# Antibody Fv design against a DUF3077 domain-containing protein

The target was a DUF3077 domain-containing protein from Pseudomonadota, possibly a single domain of it: MSKKKFHCQAVTHAGIKSISITDDTHHFCLTLEDAGNRLNALKEAIAIGKYPIAMELVNSCAKLMTGPTVKYYVTQHDAEKFLHSLDKALHH

The starting Fv, numbered sequentially along each chain: VH: QVQLQESGPGLVKPSQTLSLTCTVSGYSSMSRYAWNWIRQHPGKGLEWIGYIFASGNTNYNPSLKSRVTISRDTSKNQFSLKLSSVTAADTAVYYCARLYNRLGYWGQGTLVTVSS VL: DVVMTQSPLSLPVTLGQPASISCRSSQSLQDDYGNNYLEWFQQRPGQSPRLLIYGASNLESGVPDRFSGSGSGTDFTLKISRVEAEDVGVYYCYQGLYDVPTFGQGTKLEIK

Folding the sequences together gives this model.
């Protein structure tokens, strides 16, 4: 099984829905509101071709998951994959 | 194929509001794109007017910002341009264009003449 | 605003000969990963602009391979290896990386 960078999935715990960000080792859950705000910012940055901003938005999610001292090297492709994963998790 | 088509009056009197609509057809969801208006004055180059996202967020050329409104109607796959207080300087061919990373899809353009 | 300066502004070319158009931006169009956010458009007489090249060097689908793009940072070049009659028109470079998207002033290609 190939390792994925990190991705999102919808989770429900005690009747409360949230969005889990995970790299198969670390996890962090966002509220639906925070996940939605991040999704919109990422969509807009990618649409207008401001990939440096899009990559930093994704990297900020990685920092929530792993803490500020772990670096992920996020590519344009990674930002688009994360967008798809977050969008799917919010609107499945 | 995605297609964009501008529509609206080709003649507008000075001081009135120029109003155009772009209709999007084909297999395009509006949700991931920025929807642009771009114009070309006769004998001049291309000028970006502004764009709108599916969210409703807009960005306008500062040179036009006080007179420009771009809006969208997702139920009709349409977005629109309003440019108020027009003068002869606003005579141009107006294009709509879809932006995802690059401006790959343009409408045919519509000439709007501002004249008494 | 980022100023896009094209050279030459008028380019008469003999059929079958190569053509080259330069574009210089007042600010870098290159990110930290080496991507260049520069597009080239062709506008044939009476038509809307048509995307030829994106990312400085990527050929848009359906564009003949006699067109090519190169350059990085602030200096970019569009080349036509063998000019054909259908290539007559105005060519524009474009950036959308900064807050206000801007076009070059255009290069009119004519057959002499």
């Amino acid at each position: 099984m190939s390792k994925k960078k990190f991705h999102c999935q919808a989770v429900t715990h005690a009747g409360i829905k949230s969005i889990s960000i995970t790299d198969d080792t670390h996890h962090f859950c966002l509220t639906l509101e925070d996940a939605g705000n991040r999704l919109n910012a990422l969509k807009e940055a990618i649409a207008i071709g401001k990939y440096p901003i899009a990559m930093e938005l994704v990297n900020s999610c990685a920092k929530l998951m792993t803490g500020p001292t772990v670096k992920y090297y996020v590519t344009q492709h990674d930002a688009e994959k994360f967008l798809h994963s977050l969008d799917k998790a919010l609107h499945h | 194929q995605v297609q964009l088509q501008e529509s609206g009056p080709g003649l507008v009197k000075p001081s009135q509001t120029l109003s155009l609509t772009c209709t999007v057809s084909g297999y395009s969801s509006m949700s991931r794109y920025a929807w642009n208006w771009i114009r070309q004055h006769p004998g001049k180059g291309l000028e970006w007017i502004g764009y709108i996202f599916a969210s409703g967020n807009t960005n306008y050329n500062p040179s036009l910002k006080s007179r420009v409104t771009i809006s969208r109607d997702t139920s009709k796959n349409q977005f629109s341009l309003k440019l108020s207080s027009v003068t002869a300087a606003d005579t141009a061919v107006y294009y709509c264009a879809r932006l995802y990373n690059r401006l790959g899809y343009w409408g045919q353009g519509t000439l709007v003449t501002v004249s008494s | 605003d980022v100023v896009m300066t094209q050279s030459p502004l008028s380019l008469p070319v003999t059929l079958g000969q190569p053509a080259s158009i330069s574009c210089r931006s007042s600010q870098s169009l290159q990110d930290d990963y080496g991507n260049n956010y520069l597009e080239w458009f062709q506008q044939r007489p009476g038509q809307s602009p048509r995307l030829l090249i994106y990312g400085a060097s990527n050929l848009e689908s359906g564009v003949p391979d006699r067109f090519s793009g190169s350059g990085s940072g602030t200096d970019f070049t569009l080349k036509i290896s063998r000019v054909e009659a259908e290539d007559v028109g105005v060519y524009y470079c474009y950036q959308g990386l900064y807050d206000v998207p801007t076009f070059g002033q255009g290069t009119k290609l004519e057959i002499k």

All structures and outcomes here were computed, and none was confirmed by experiment.

Candidate 1. The swap was L to E at position 99 of VH, in CDR-H3, where leucine rested against target A47 and I48. The candidate underperformed the starting design in silico. It had no reliable pose, but a charge probably suited this nonpolar patch poorly.

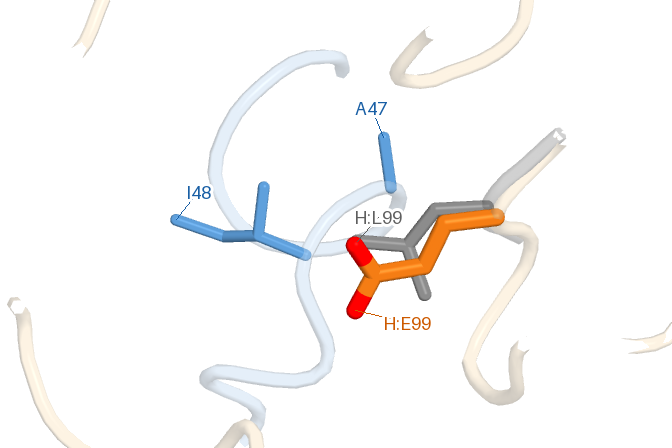
VH L to E at position 99, overlaid on the earlier pose, with the old side chain gray, the new one orange, and target A47 and I48 blue. Dashes in these pictures mark polar contacts in a single prediction; the discussion ignores those that don't recur across predictions.

Candidate 2. In CDR-H2, F to N at position 53 of VH replaced a ring that lay against target E44 and I48. Predicted affinity decreased. The binding geometry became uncertain, perhaps because a small amide could not cover target I48.

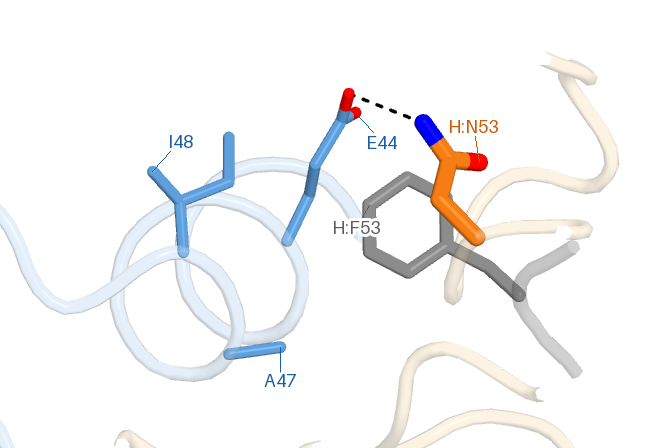
VH F to N at position 53, with target E44, A47 and I48.

Candidate 3. Y to I at position 33 of VH (CDR-H1) came with Y to K at position 33 of VL (CDR-L1). The VH tyrosine grazed target A47, and the VL tyrosine leaned on target M55. Together the swaps were expected to hurt. No dependable pose emerged, and neither swap could be singled out.

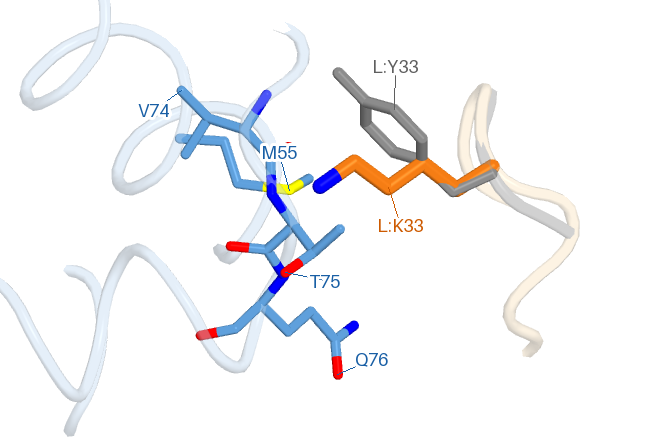
VL Y to K at position 33, overlaid on the earlier pose, with target M55, V74, T75 and Q76.

Candidate 4. S to M at position 55 of VH changed a CDR-H2 serine that hydrogen-bonded to target E44. The result was a predicted loss. The new contacts were unresolved, though methionine's greater length and lack of a hydroxyl were plausible causes.

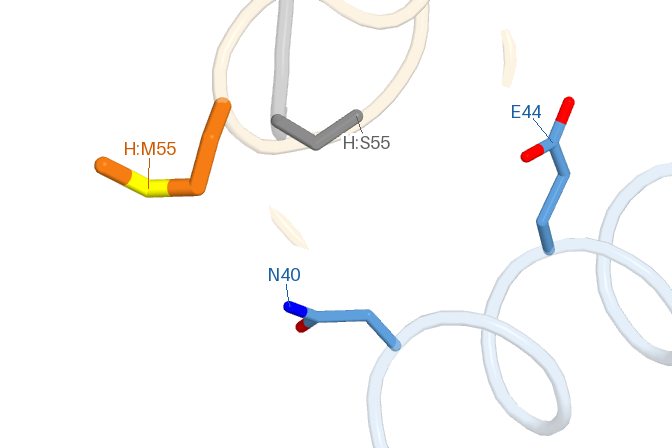
VH S to M at position 55, with target N40 and E44.

Candidate 5. A to N at position 34 of VH enlarged a CDR-H1 residue that only brushed target A47 and I48. This underperformed in silico, so the starting Fv remained the best design so far. The complex could not be placed with confidence; there may have been little room for a larger, polar group.

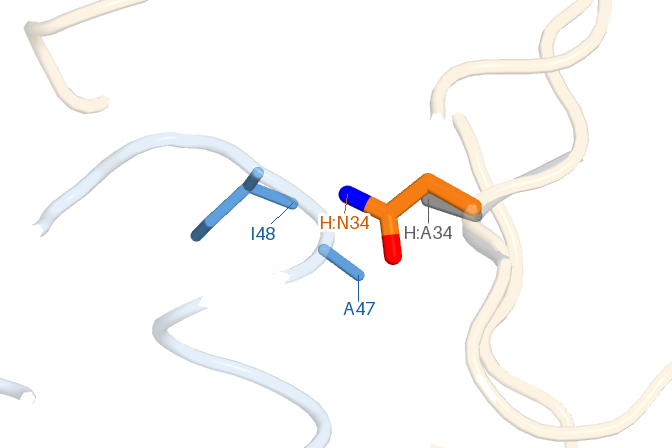
VH A to N at position 34, overlaid on the earlier pose, with target A47 and I48.

Candidate 6. R to Y at position 32 of VH replaced a CDR-H1 arginine that lay on target L83 and formed a salt bridge with target D87. Predicted affinity increased, and the swap was carried forward. Tyrosine packed against target K43 and L83 and hydrogen-bonded to D87, so its ring probably added packing while its hydroxyl preserved a polar link. Elsewhere, VH Y100 gained a hydrogen bond to target E80, and VL Y33 settled against target P52. Target K50 traded its salt bridge with VL D99 for a hydrogen bond to the backbone of VL L97.

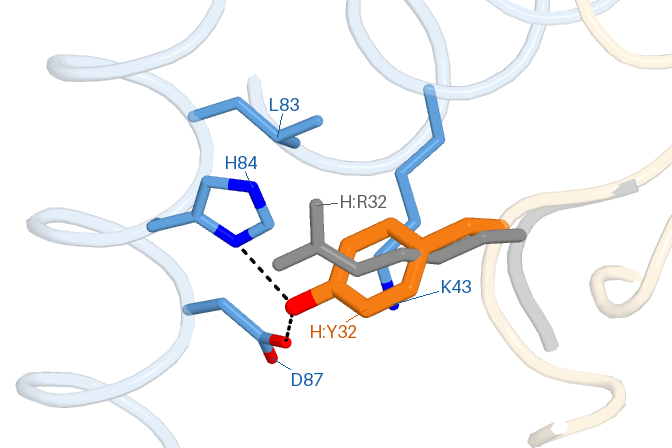
VH R to Y at position 32, with target K43, L83, H84 and D87.

Candidate 7. S to T at position 55 of VH added a methyl group to the serine bonded to target E44. Against the best design so far, the predicted loss was large. No trustworthy pose was found. Since threonine retained a hydroxyl, its branching or bulk was the likelier problem.

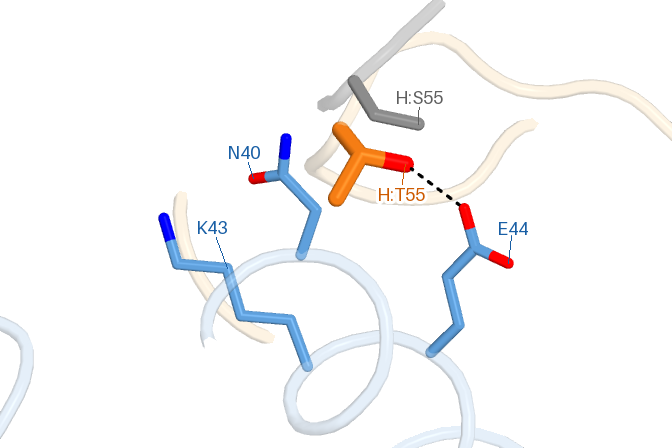
VH S to T at position 55, with target N40, K43 and E44.

Candidate 8. VH received F to W at position 53 and S to D at position 55. The phenylalanine had covered target E44 and I48, and the serine had bonded to E44. Predicted affinity decreased sharply, and the pose was uncertain. A bulkier ring or repulsion between aspartate and target E44 could have been responsible, but the two were not separated.

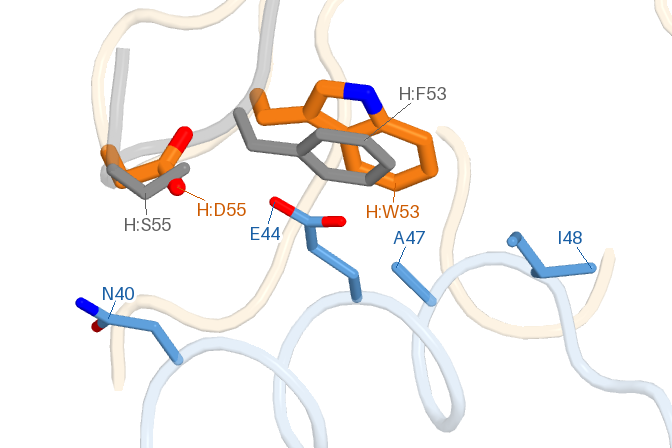
VH F to W at position 53 and S to D at position 55, with target N40, E44, A47 and I48.

Candidate 9. Y to F at position 98 of VL removed the hydroxyl from a CDR-L3 residue with no consistent target contact. The candidate far outperformed the best design so far in silico and took its place. Phenylalanine only grazed target K50, so the contacts did not explain the gain.

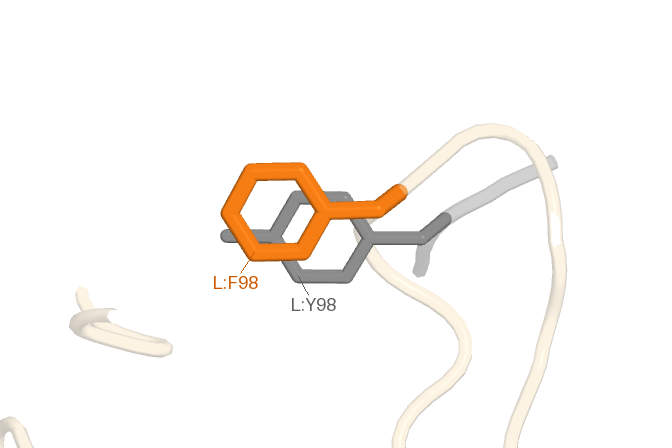
VL Y to F at position 98, with no target residue near enough to draw.

Candidate 10. F to K at position 53 of VH put a flexible, positive side chain where the ring met target E44 and I48. This was expected to hurt greatly. Lysine packed against target E44 and formed a salt bridge with it, but left I48. VH N57 also lost its hydrogen bond and packing with target E44, and VH S55 its contact with target N40. The new charge pair apparently could not repay those losses.

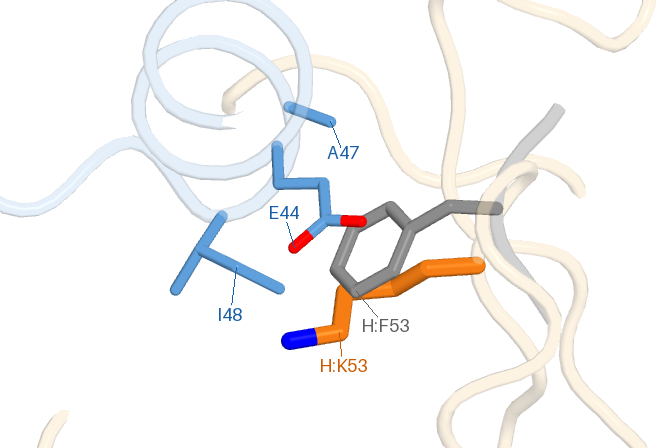
VH F to K at position 53, with target E44, A47 and I48.

Candidate 11. Y to N at position 32 was paired with F to L at position 53, both in VH. The tyrosine had engaged target K43, L83 and D87, and the phenylalanine target E44 and I48. A large predicted loss followed. Asparagine merely brushed target K43 and A47, while leucine kept both of the ring's partners. VH N57 let go of target E44 and VH S55 of target N40, although backbone hydrogen bonds appeared from VH S55 to target E44 and from VL F98 to target K50. The missing tyrosine contacts plausibly mattered, but either swap could have contributed.

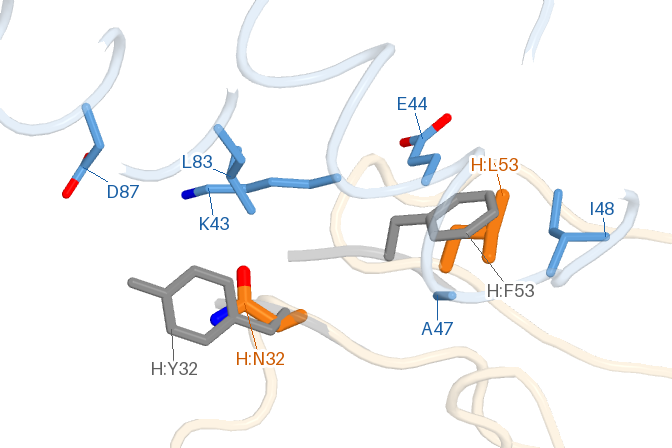
VH Y to N at position 32 and F to L at position 53, with target K43, E44, A47, I48, L83 and D87.

Candidate 12. In CDR-L1, D to Y at position 31 of VL replaced an aspartate in light contact with target Y51. Predicted affinity decreased. Yet the new ring lay against target K50 and Y51, and VL Y37 gained a hydrogen bond to the backbone of target G49, leaving the loss unexplained.

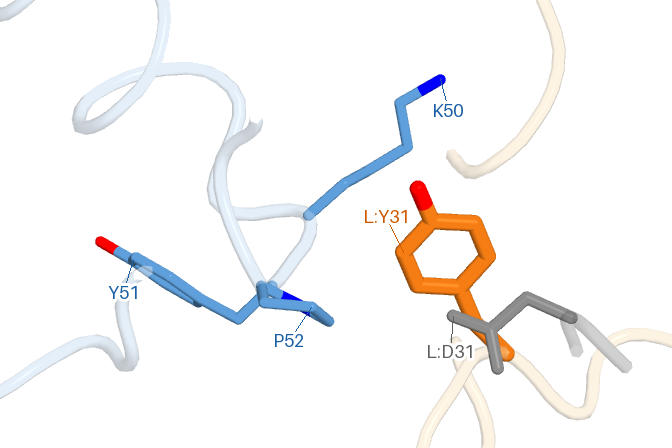
VL D to Y at position 31, with target K50, Y51 and P52.

Candidate 13. N to L at position 101 of VH (CDR-H3) accompanied F to T at position 98 of VL. The asparagine had shared a backbone-to-backbone hydrogen bond with target A47 and rested on target G49; the phenylalanine had skimmed target K50. The pair underperformed by a wide margin in silico. With no reliable pose, a disturbance of either CDR3 loop remained possible.

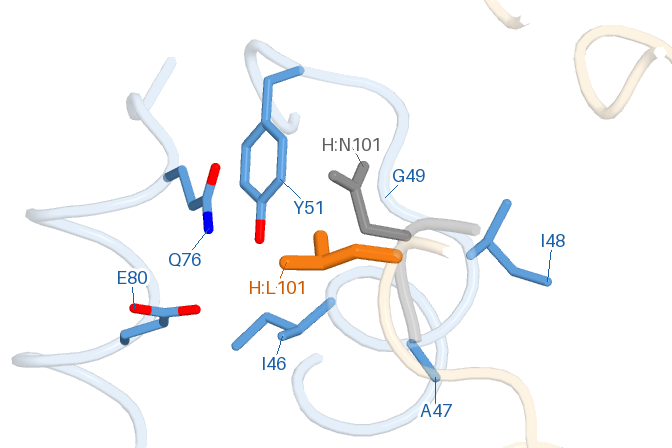
VH N to L at position 101, with nearby target residues including A47, G49 and Y51.

Candidate 14. Y to W at position 37 of VL changed a CDR-L1 tyrosine that lay along target K50 and hydrogen-bonded to the backbone of target Y51. Predicted affinity decreased steeply. Tryptophan sat against target G49 instead, and VL N35 also lost its bond to the target Y51 backbone. The larger ring probably spoiled the fit to this target loop.

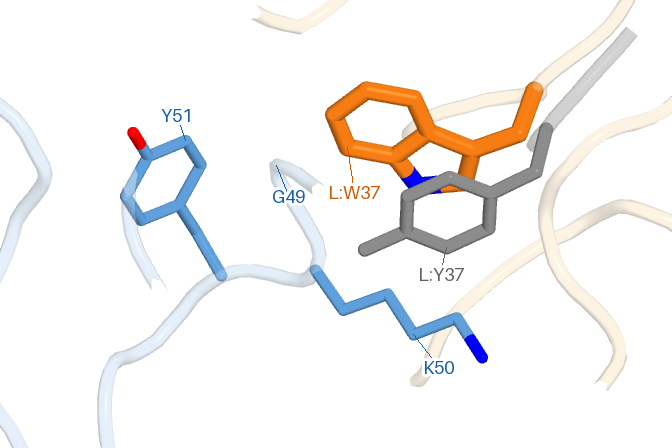
VL Y to W at position 37, with target G49, K50 and Y51.

Candidate 15. P to I at position 101 of VL altered a CDR-L3 proline that made no lasting target contact. The swap was expected to hurt. Isoleucine made none either, and VH S55 lost its packing against target N40. The effect was presumably indirect, perhaps through loop shape.

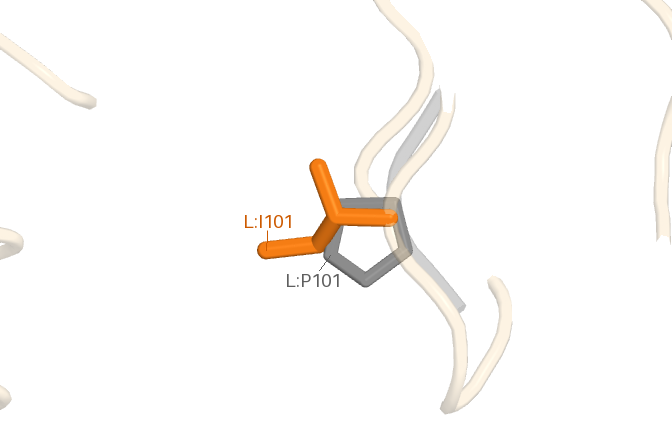
VL P to I at position 101, with no target residue near enough to draw.

Candidate 16. L to Q at position 99 of VH was combined with L to R at position 97 of VL (CDR-L3). The VH leucine had rested on target A47 and I48, while the VL leucine had packed against target K50 and bonded to it through its own backbone. The pair gave a predicted gain and was kept. Glutamine only grazed target A47 and I48, and arginine retained just the backbone bond, so the contacts explained neither the gain nor which swap produced it. The tolerance of glutamine here suggested that glutamate's problem in candidate 1 had been its charge.

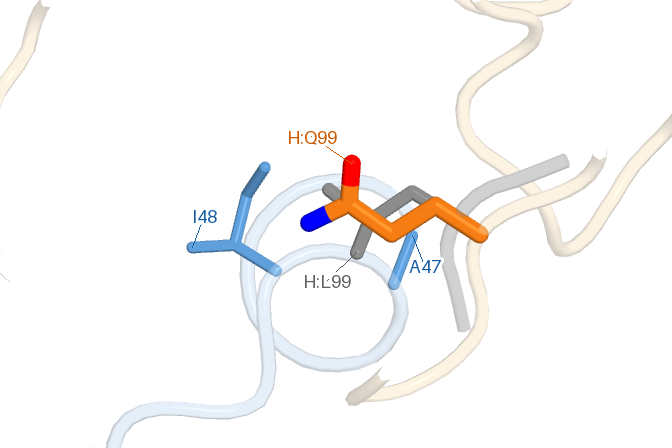
VH L to Q at position 99, with target A47 and I48.

Candidate 16 was the best overall, far outperforming the start in silico with a confidently predicted interface. It carried the new residues VH Y32, VH Q99, VL R97 and VL F98: VH: QVQLQESGPGLVKPSQTLSLTCTVSGYSSMSYYAWNWIRQHPGKGLEWIGYIFASGNTNYNPSLKSRVTISRDTSKNQFSLKLSSVTAADTAVYYCARQYNRLGYWGQGTLVTVSS VL: DVVMTQSPLSLPVTLGQPASISCRSSQSLQDDYGNNYLEWFQQRPGQSPRLLIYGASNLESGVPDRFSGSGSGTDFTLKISRVEAEDVGVYYCYQGRFDVPTFGQGTKLEIK

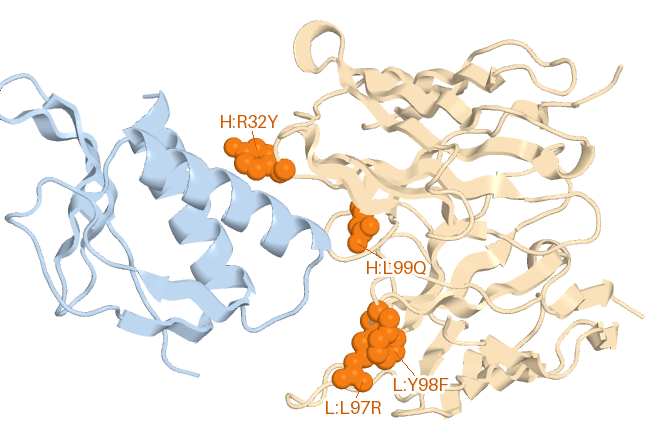
The final complex, with the target pale blue, the binder pale orange and side chains that differ from the start as orange spheres.

On the target's helices, the predictions favored aromatic packing supported by hydrogen bonds. VH position 32 preferred tyrosine, spanning target K43, L83 and D87. VH position 53 preferred phenylalanine over target E44 and I48, with VH Y51 also on I48, and a small serine at VH position 55 joined VH N57 in bonding to E44. VH S31 bonded to target K43, VH Y100 engaged target I46 and E80, and VH N101 paired with the target A47 backbone, although none of these three was varied alone.

At the target loop around K50, the predictions favored VL Y37 for packing, with hydrogen bonds from VL N35 and the backbone of VL position 97, and VL Y33 against target M1 and P52. They also favored VL F98 and P101 despite little or no target contact, and VH Q99 with VL R97 as a pair. They argued against an acid at VH position 99, larger residues at VH positions 34 and 55 or VL positions 31 and 37, and trading the ring at VH position 53 for a polar or charged side chain, even one that made a salt bridge.